# Designing a minibinder against an LprI domain protein

The target is the lysozyme inhibitor LprI N-terminal domain-containing protein from Enhygromyxa salina, possibly just one domain of it: MLPALWVVWMVHNPPDIPITLPDSDAHLCDEGDERACARRRESCERAAEYGPDVFDKDTRLQLRERTRAPNLPAGAPDWEALRGYLDDYLHSWSELRMRACTERRTELERCLDRRVRTLSRSLEAWSDGDLGWATTPLDELVPAATHCVDRQTP

The starting design is a helical minibinder of 93 residues: MPPVSEDEVRRALIAFYAYLFAYRRTGRRDRDFTRRFLALLLRARSGSGEVARAARRGLRRVRFLIRYDFPPELARFWDEIYREVAAEAAASS

Modelled complex:
Amino acid sequence: MLPALWVVWMVHNPPDIPITLPDSDAHLCDEGDERACARRRESCERAAEYGPDVFDKDTRLQLRERTRAPNLPAGAPDWEALRGYLDDYLHSWSELRMRACTERRTELERCLDRRVRTLSRSLEAWSDGDLGWATTPLDELVPAATHCVDRQTP
Amino acid sequence: MPPVSEDEVRRALIAFYAYLFAYRRTGRRDRDFTRRFLALLLRARSGSGEVARAARRGLRRVRFLIRYDFPPELARFWDEIYREVAAEAAASS
């Protein structure tokens, strides 16, 4: 029955973002265990890869087609503007996520992860025809990843 | 070749999630089952309308689940079969 319940749960609550594994090697690395440090570095690298992966080949194809639709609102970005903004955002996100993981800045990690999960859901909706990307400035929809760093000030 | 229905996509996803749950306990990979799943979902995705959107969402979510919540050998297994099935679909069209 547990497998059937898990399947029913997944059908009704399909994951929109993979679950990341806990990093249990940080303590051992601090004590000088070089193998633990290597495993931790690999774990940080996997976390940083997640962001760019949300903007995968199929998503790019779908969004490019959406930018070619007729009757888009005035001021809607063309494909190169949309792609360029998302690529730059995800590059910055990935660099910050790697740094946050390495420095064990948990609140920064949480802020970054929440932001990219929101973007991932938006990309699904936009690929399906939602016009959010066309009707709202991109810097309001997808604020710079560095805003997660600035949250430390107030 | 009949069009893929929404119910076929939904049932395929349910079955594939059940397979992933069993894999987590047994470690057993199933090549033929994975091939059939991908053949169905890729054919559905290449169509139009709500069925194609459901197939796209389902494929994206399963790929992410495999890549970030399962051992890397399953991700490599999935990628290999994906390439094979996609190549077969391209050769048929």
């Amino acid at each position: 029955m547990l497998p059937a319940l898990w399947v029913v749960w997944m059908v009704h609550n399909p994951p929109d973002i993979p679950i990341t594994l806990p990093d249990s090697d940080a303590h051992l690395c601090d004590e000088g265990d070089e193998r633990a440090c290597a495993r931790r570095r690999e774990s940080c690298e996997r976390a940083a890869e997640y962001g760019p992966d949300v903007f995968d080949k199929d998503t790019r194809l779908q969004l490019r087609e959406r930018t070619r639709a007729p009757n888009l609102p005035a001021g809607a970005p063309d494909w190169e503007a949309l792609r360029g903004y998302l690529d730059d955002y995800l590059h910055s996100w990935s660099e910050l996520r790697m740094r946050a993981c390495t420095e064990r800045r948990t609140e920064l990690e949480r802020c970054l992860d929440r932001r990219v999960r929101t973007l991932s859901r938006s990309l699904e909706a936009w690929s399906d025809g939602d016009l959010g990307w066309a009707t709202t400035p991109l810097d309001e929809l997808v604020p710079a990843a560095t805003h997660c760093v600035d949250r430390q000030t107030p | 070749m009949p069009p893929v229905s929404e119910d076929e996509v939904r049932r395929a996803l349910i079955a594939f999630y059940a397979y992933l749950f069993a894999y987590r306990r047994t470690g057993r990979r199933d090549r033929d089952f994975t091939r059939r799943f991908l053949a169905l979902l890729l054919r559905a995705r290449s169509g139009s309308g709500e069925v194609a959107r459901a197939a796209r969402r389902g494929l994206r979510r399963v790929r992410f689940l495999i890549r970030y919540d399962f051992p890397p050998e399953l991700a490599r297994f999935w990628d290999e079969i994906y390439r094979e099935v996609a190549a077969e679909a391209a050769a048929s069209s």

The site on the target includes a nonpolar stretch from Pro3 to Val11, the loop that follows it, and a surface rich in acids, among them Asp53, Asp58, Glu124 and Asp128. The binder faces it mainly with helices 1 and 3. All structures and outcomes here are computer predictions, and none has been measured. Each mutant is compared with the reference, the best design up to that point.

1. What does Tyr17Leu + Phe70Tyr do? The binder's Tyr17, in helix 1, rests on the target's Met10, while Phe70 sits in a loop with no stable contact. The mutant ranks better and becomes the reference. Leu17 lies against the target's Val11, and Tyr70 just grazes its Arg46. A compact aliphatic side chain may suit this nonpolar patch, but the two substitutions cannot be credited separately.

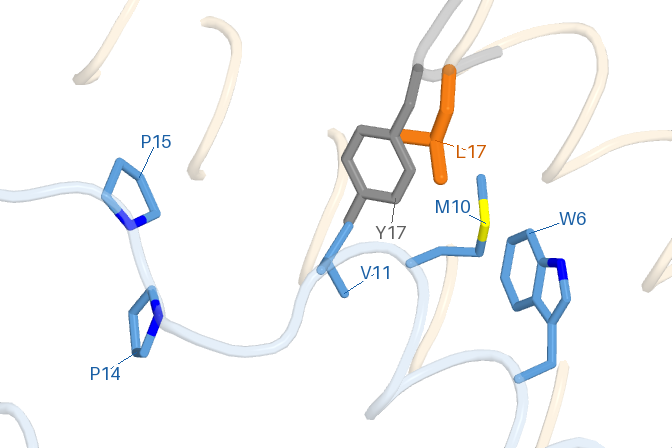
Tyr17Leu near the target's Met10 and Val11, with the old side chain in gray, the new one in orange and target residues in blue. The close-ups each come from a single predicted structure, whose polar contacts are dashed; some don't hold up in repeat predictions, and the text doesn't count them.

2. How does Phe64Leu fare in helix 3? The binder's Phe64 lies against the target's Tyr50, Asp53 and Val54. This substitution is expected to enhance affinity and is carried forward. Leu64 keeps only Asp53, but the binder's Tyr68 now packs against the target's Ile17 and Asp53, and its Asp69 reaches Pro18. Although Arg60 loses contacts with the target's Val54 and Asp56, the smaller side chain may let the end of the helix settle closer.

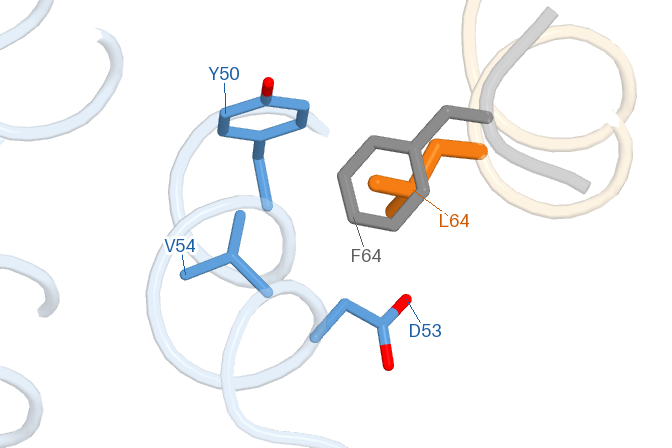
Phe64Leu beside the target's Tyr50, Asp53 and Val54.

3. What happens when Tyr68Phe removes a hydroxyl? The binder's Tyr68 touches the target's Ile17, Tyr50 and Asp53, and hydrogen bonds to Asp53 and the backbone of Glu49. The mutant ranks worse. Phe68 still lies against the target's Glu49, Tyr50 and Asp53, but the hydrogen bonds are gone, which probably accounts for the drop.

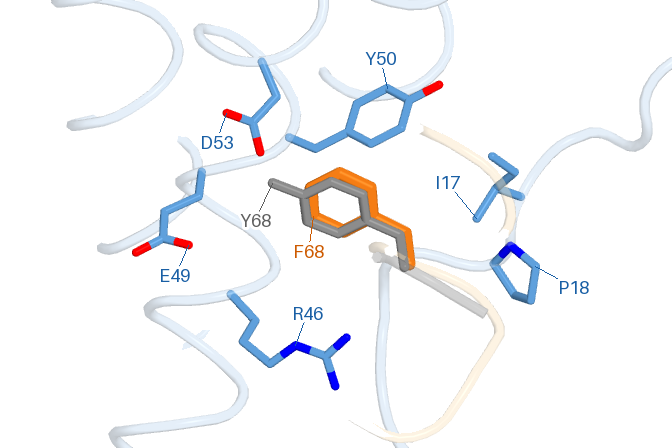
Tyr68Phe with the target's Ile17, Glu49, Tyr50 and Asp53.

4. What is the effect of Leu64Ser? In the reference, the binder's Leu64 packs against the target's Asp53. Serine is expected to reduce affinity sharply, and the binder can no longer be placed with confidence. There are no reliable new contacts to read, but a small polar side chain plausibly leaves a gap where leucine supplied nonpolar bulk.

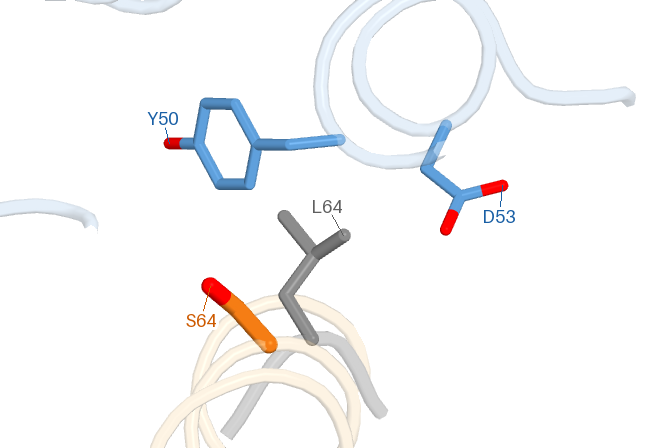
Leu64Ser near the target's Tyr50 and Asp53.

5. And Arg56Asn, earlier in helix 3? The binder's Arg56 lies along the target's Asp58 and Gln62, hydrogen bonds to Gln62 and forms a salt bridge with Asp128, though it also sits near the like-charged Arg66. The mutant ranks far worse. Asn56 only brushes the target's Gln62, Ser127 and Asp128. It appears to lack the reach and positive charge needed between these acids.

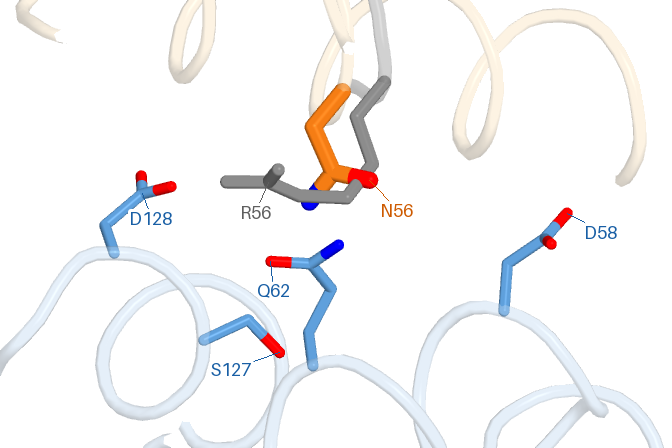
Arg56Asn among the target's Asp58, Gln62, Ser127 and Asp128.

6. Does Ile14Met make a difference? The binder's Ile14, in helix 1, contacts the target's Val7. The ranking is essentially unchanged, so the reference stays. Met14 touches the same valine, suggesting that either hydrophobic side chain can serve here.

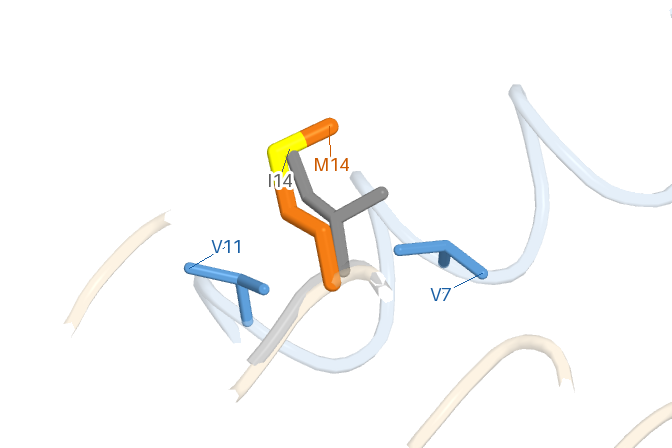
Ile14Met next to the target's Val7 and Val11.

7. What comes of Ile14Leu + Leu64Arg? The binder's Ile14 sits on the target's Val7, and its Leu64 on Asp53. The pair ranks far worse, with no trustworthy model of the complex. Position 64 is the likelier cause, since it was sensitive to serine while position 14 accepted methionine. Even with acids nearby, a long charged side chain may fit poorly there, though neither substitution is tested alone.

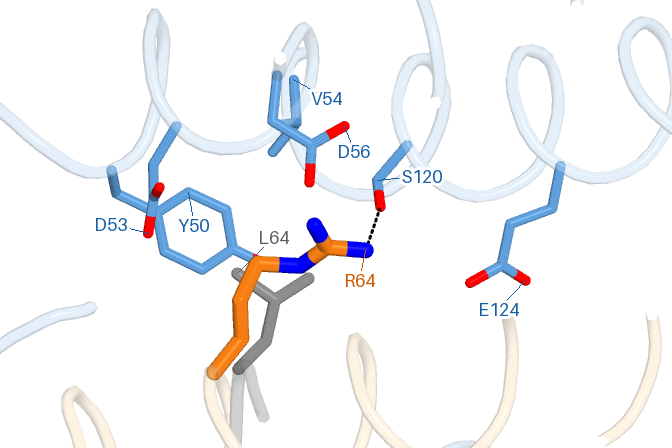
Leu64Arg with the target's Tyr50, Asp53, Val54 and Glu124.

8. How does helix 1 respond to Phe21Pro? The binder's Phe21 covers the target's Met1, Pro3 and Trp6. Predicted affinity hardly moves, and the substitution is not kept. Pro21 has no lasting contact with the target, so the ring's packing seems to contribute little, and even a residue that tends to disrupt helices is tolerated.

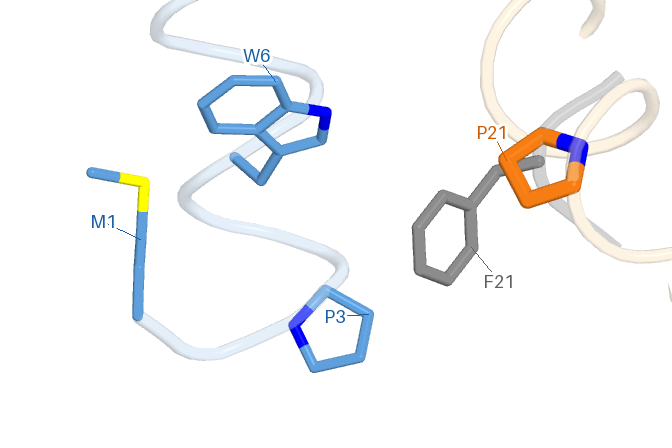
Phe21Pro by the target's Met1, Pro3 and Trp6.

9. What does swapping one base for another in Arg63Lys do? The binder's Arg63, in helix 3, forms salt bridges with the target's Asp53 and Asp56 and hydrogen bonds to the Asp53 backbone. Lysine is expected to reduce affinity. It retains only the bridge to Asp56, probably because its amine cannot span the partners that arginine's broad guanidinium group can.

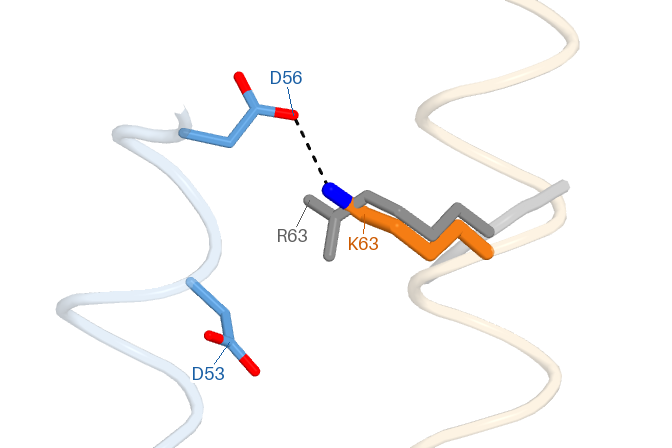
Arg63Lys facing the target's Asp53 and Asp56.

10. Where does Leu65Asp leave the design? The binder's Leu65, also in helix 3, nestles against the target's Met10 and Ile17. This mutant ranks worse. Asp65 makes no persistent contact, and the binder's Arg61 loses its salt bridge to the target's Glu124. A carboxylate is costly to bury and is likely a poor match for these nonpolar neighbors.

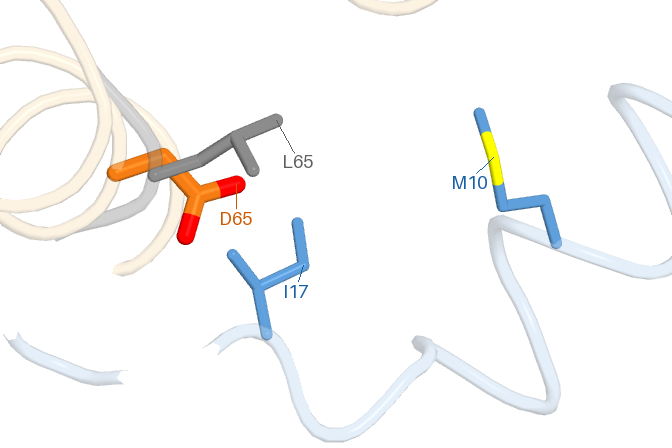
Leu65Asp near the target's Met10 and Ile17.

11. What about Leu64Ile + Arg67Thr? Both binder residues meet the target's Asp53, Leu64 by packing and Arg67 through a salt bridge. Together the substitutions are expected to reduce affinity greatly. Ile64 shifts to the target's Tyr50, while Thr67 scarcely reaches Arg46 and Asp53. The lost bridge could be responsible, as could two beta-branched residues in a helix, and their effects cannot be separated.

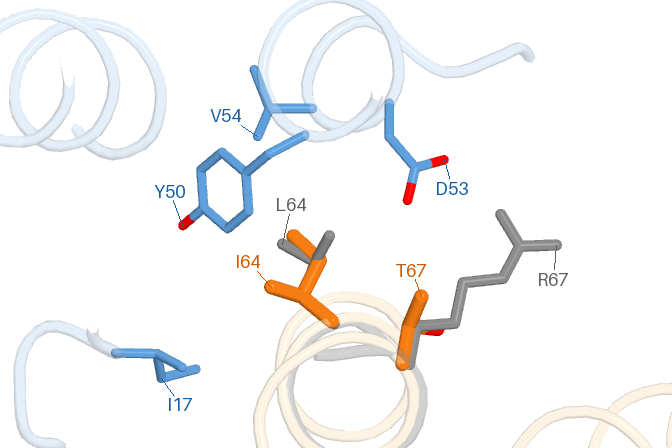
Leu64Ile + Arg67Thr with the target's Ile17, Tyr50, Asp53 and Val54.

12. How does Arg61Ile compare? The binder's Arg61, in the middle of helix 3, lies against the target's Pro14 and Glu124 and forms a salt bridge with the latter. The mutant ranks far worse. Ile61 finds the target's Val11 instead, but that hydrophobic contact apparently cannot replace a long side chain that both packs and pairs with an acid.

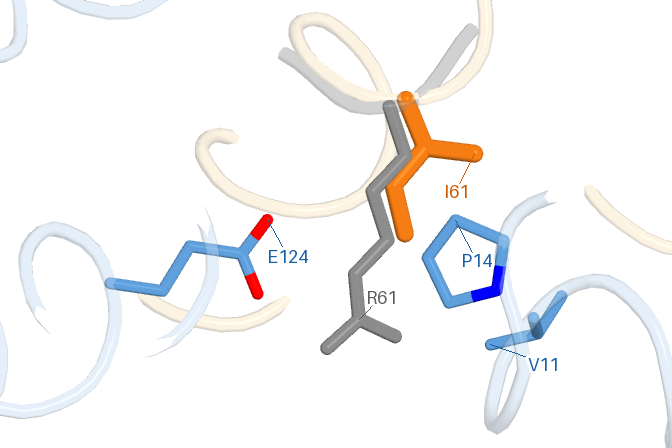
Arg61Ile among the target's Val11, Pro14 and Glu124.

13. What follows from Asp69Gln? The binder's Asp69, at the end of helix 3, touches the target's Pro18. Glutamine is expected to enhance affinity, making this mutant the new reference. Gln69 only skims the target's Asp16 and Ile17, while the binder's Leu65 gains contact with Trp6. The benefit may come from removing a negative charge near Asp16 more than from any direct interaction.

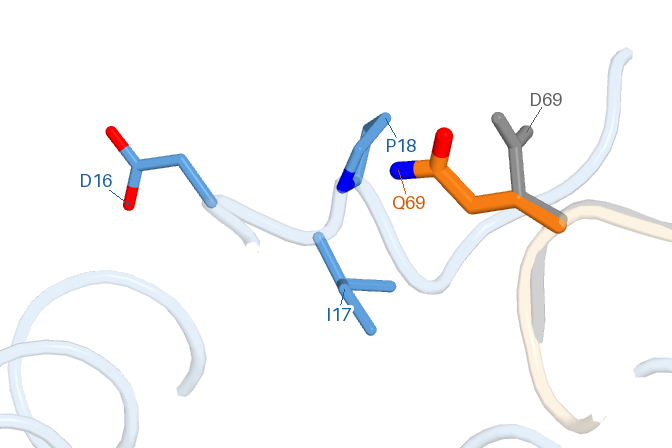
Asp69Gln beside the target's Asp16, Ile17 and Pro18.

14. Does Phe77Leu register? The binder's Phe77 is in helix 4 and has no regular contact with the target. The mutant ranks about the same and is set aside. Leu77 also stays clear of the target, which fits a position outside the interface.

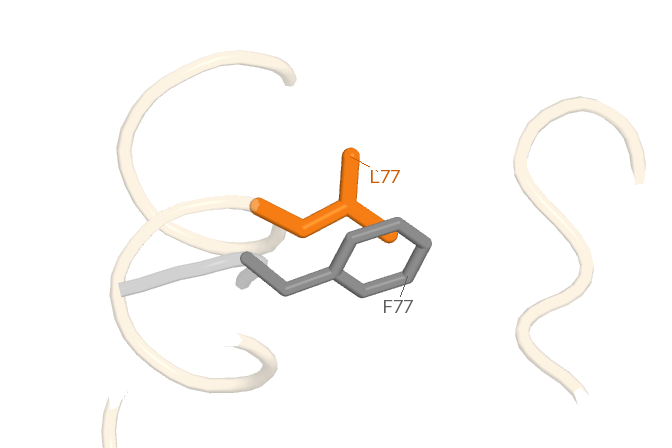
Phe77Leu, with no target residue close enough to draw.

15. What does Tyr68Gln change? The binder's Tyr68 now packs against the target's Glu49, Tyr50 and Asp53, still hydrogen bonding to Asp53 and the Glu49 backbone. The mutant ranks worse. Gln68 contacts the target's Ile19 instead and makes neither bond. Taken with the phenylalanine result, this suggests that the position wants a hydroxyl held in place by a ring.

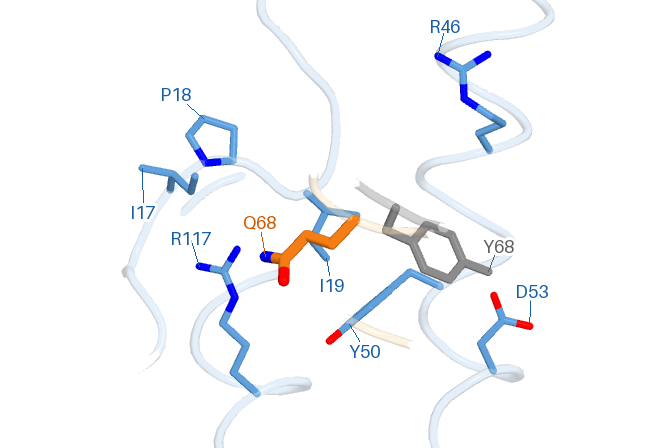
Tyr68Gln with the target's Ile19, Tyr50 and Asp53.

16. Is anything altered by Ser46Ala? The binder's Ser46, in helix 2, makes no consistent contact with the target. Predicted affinity stays level, and the reference stands. Ala46 does not engage the target either. The binder's Arg56 loses a salt bridge to the target's Asp58, with no evident cost.

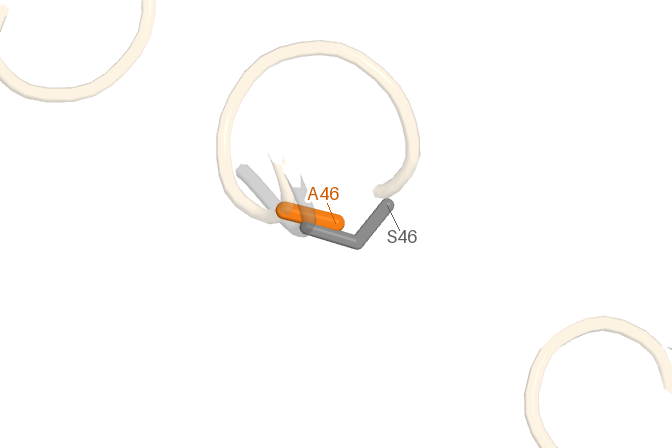
Ser46Ala, with no target residue near enough to show.

17. What results from Arg56Lys + Arg60Ile? The binder's Arg56 touches the target's Gln62 and bridges Asp58 and Asp128. Its Arg60 pairs with the target's Glu124 and hydrogen bonds to Ser120 and the Val54 backbone. The mutant ranks far worse, and its position on the target becomes uncertain. Isoleucine can make none of those polar interactions and lysine may reproduce only some, but the share due to each is unknown.

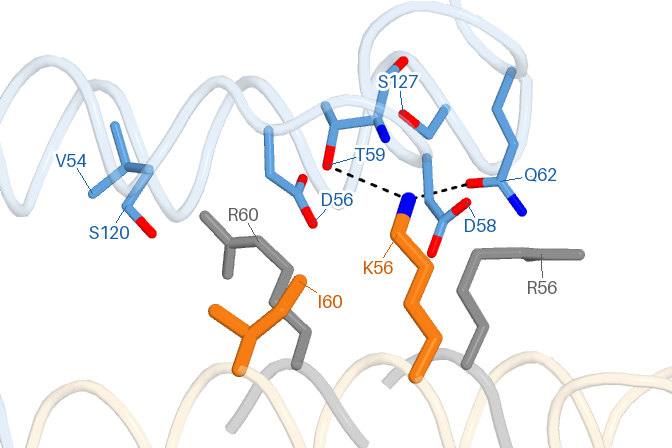
Arg56Lys + Arg60Ile near the target's Val54, Asp58, Gln62 and Ser120.

18. How is a charge received in Phe21Glu? The binder's Phe21 rests on the target's Pro3 and Trp6. The ranking barely changes, and the substitution is not adopted. Glu21 holds no contact, while the binder's Arg10, Leu13 and Ile14 move onto the target's Trp6. As with proline, the ring seems dispensable.

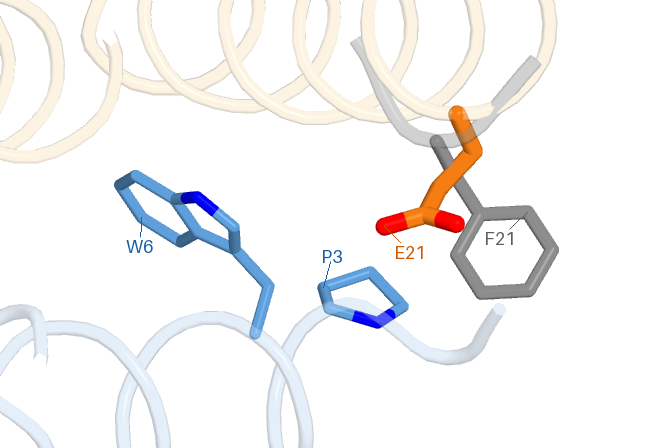
Phe21Glu beside the target's Pro3 and Trp6.

The best design overall is mutant 13, which carries Tyr17Leu + Phe64Leu + Asp69Gln + Phe70Tyr. It ranks far better than the start, and its interface is predicted with confidence.

Its sequence is: MPPVSEDEVRRALIAFLAYLFAYRRTGRRDRDFTRRFLALLLRARSGSGEVARAARRGLRRVRLLIRYQYPPELARFWDEIYREVAAEAAASS

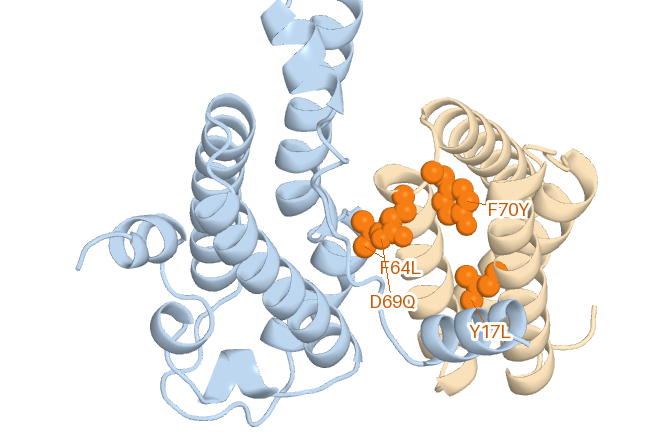
The final complex, with the target in pale blue, the binder in pale orange and the side chains that differ from the start as orange spheres.

For this target, the predictions favor a binder whose helix 3 presents arginines to the acidic surface. The binder's Arg56 reaches the target's Asp58 and Asp128, Arg61 pairs with Glu124, and Arg63 spans Asp53 and Asp56, where even lysine falls short. Its Arg60 and Arg67 also form salt bridges and look worth keeping, though each is replaced only alongside another substitution.

Between these charges, the predictions favor leucine at binder position 64, a hydrophobic residue at 65 against the target's Trp6 and Met10, and tyrosine at 68 to hydrogen bond with its Glu49 backbone and Asp53. Neutral glutamine is preferred to aspartate at 69. Helix 1 covers the target's Val7, Met10 and Val11 with aliphatic side chains, although the case for the binder's Leu17 is tied to Tyr70. Binder positions 21, 46 and 77 are indifferent to the substitutions tried.

The changes to avoid, by these predictions, are shortening or neutralizing the interface arginines, putting a small polar residue at 64, placing an acid at 65 or 69, and giving up either the ring or the hydroxyl of the binder's Tyr68.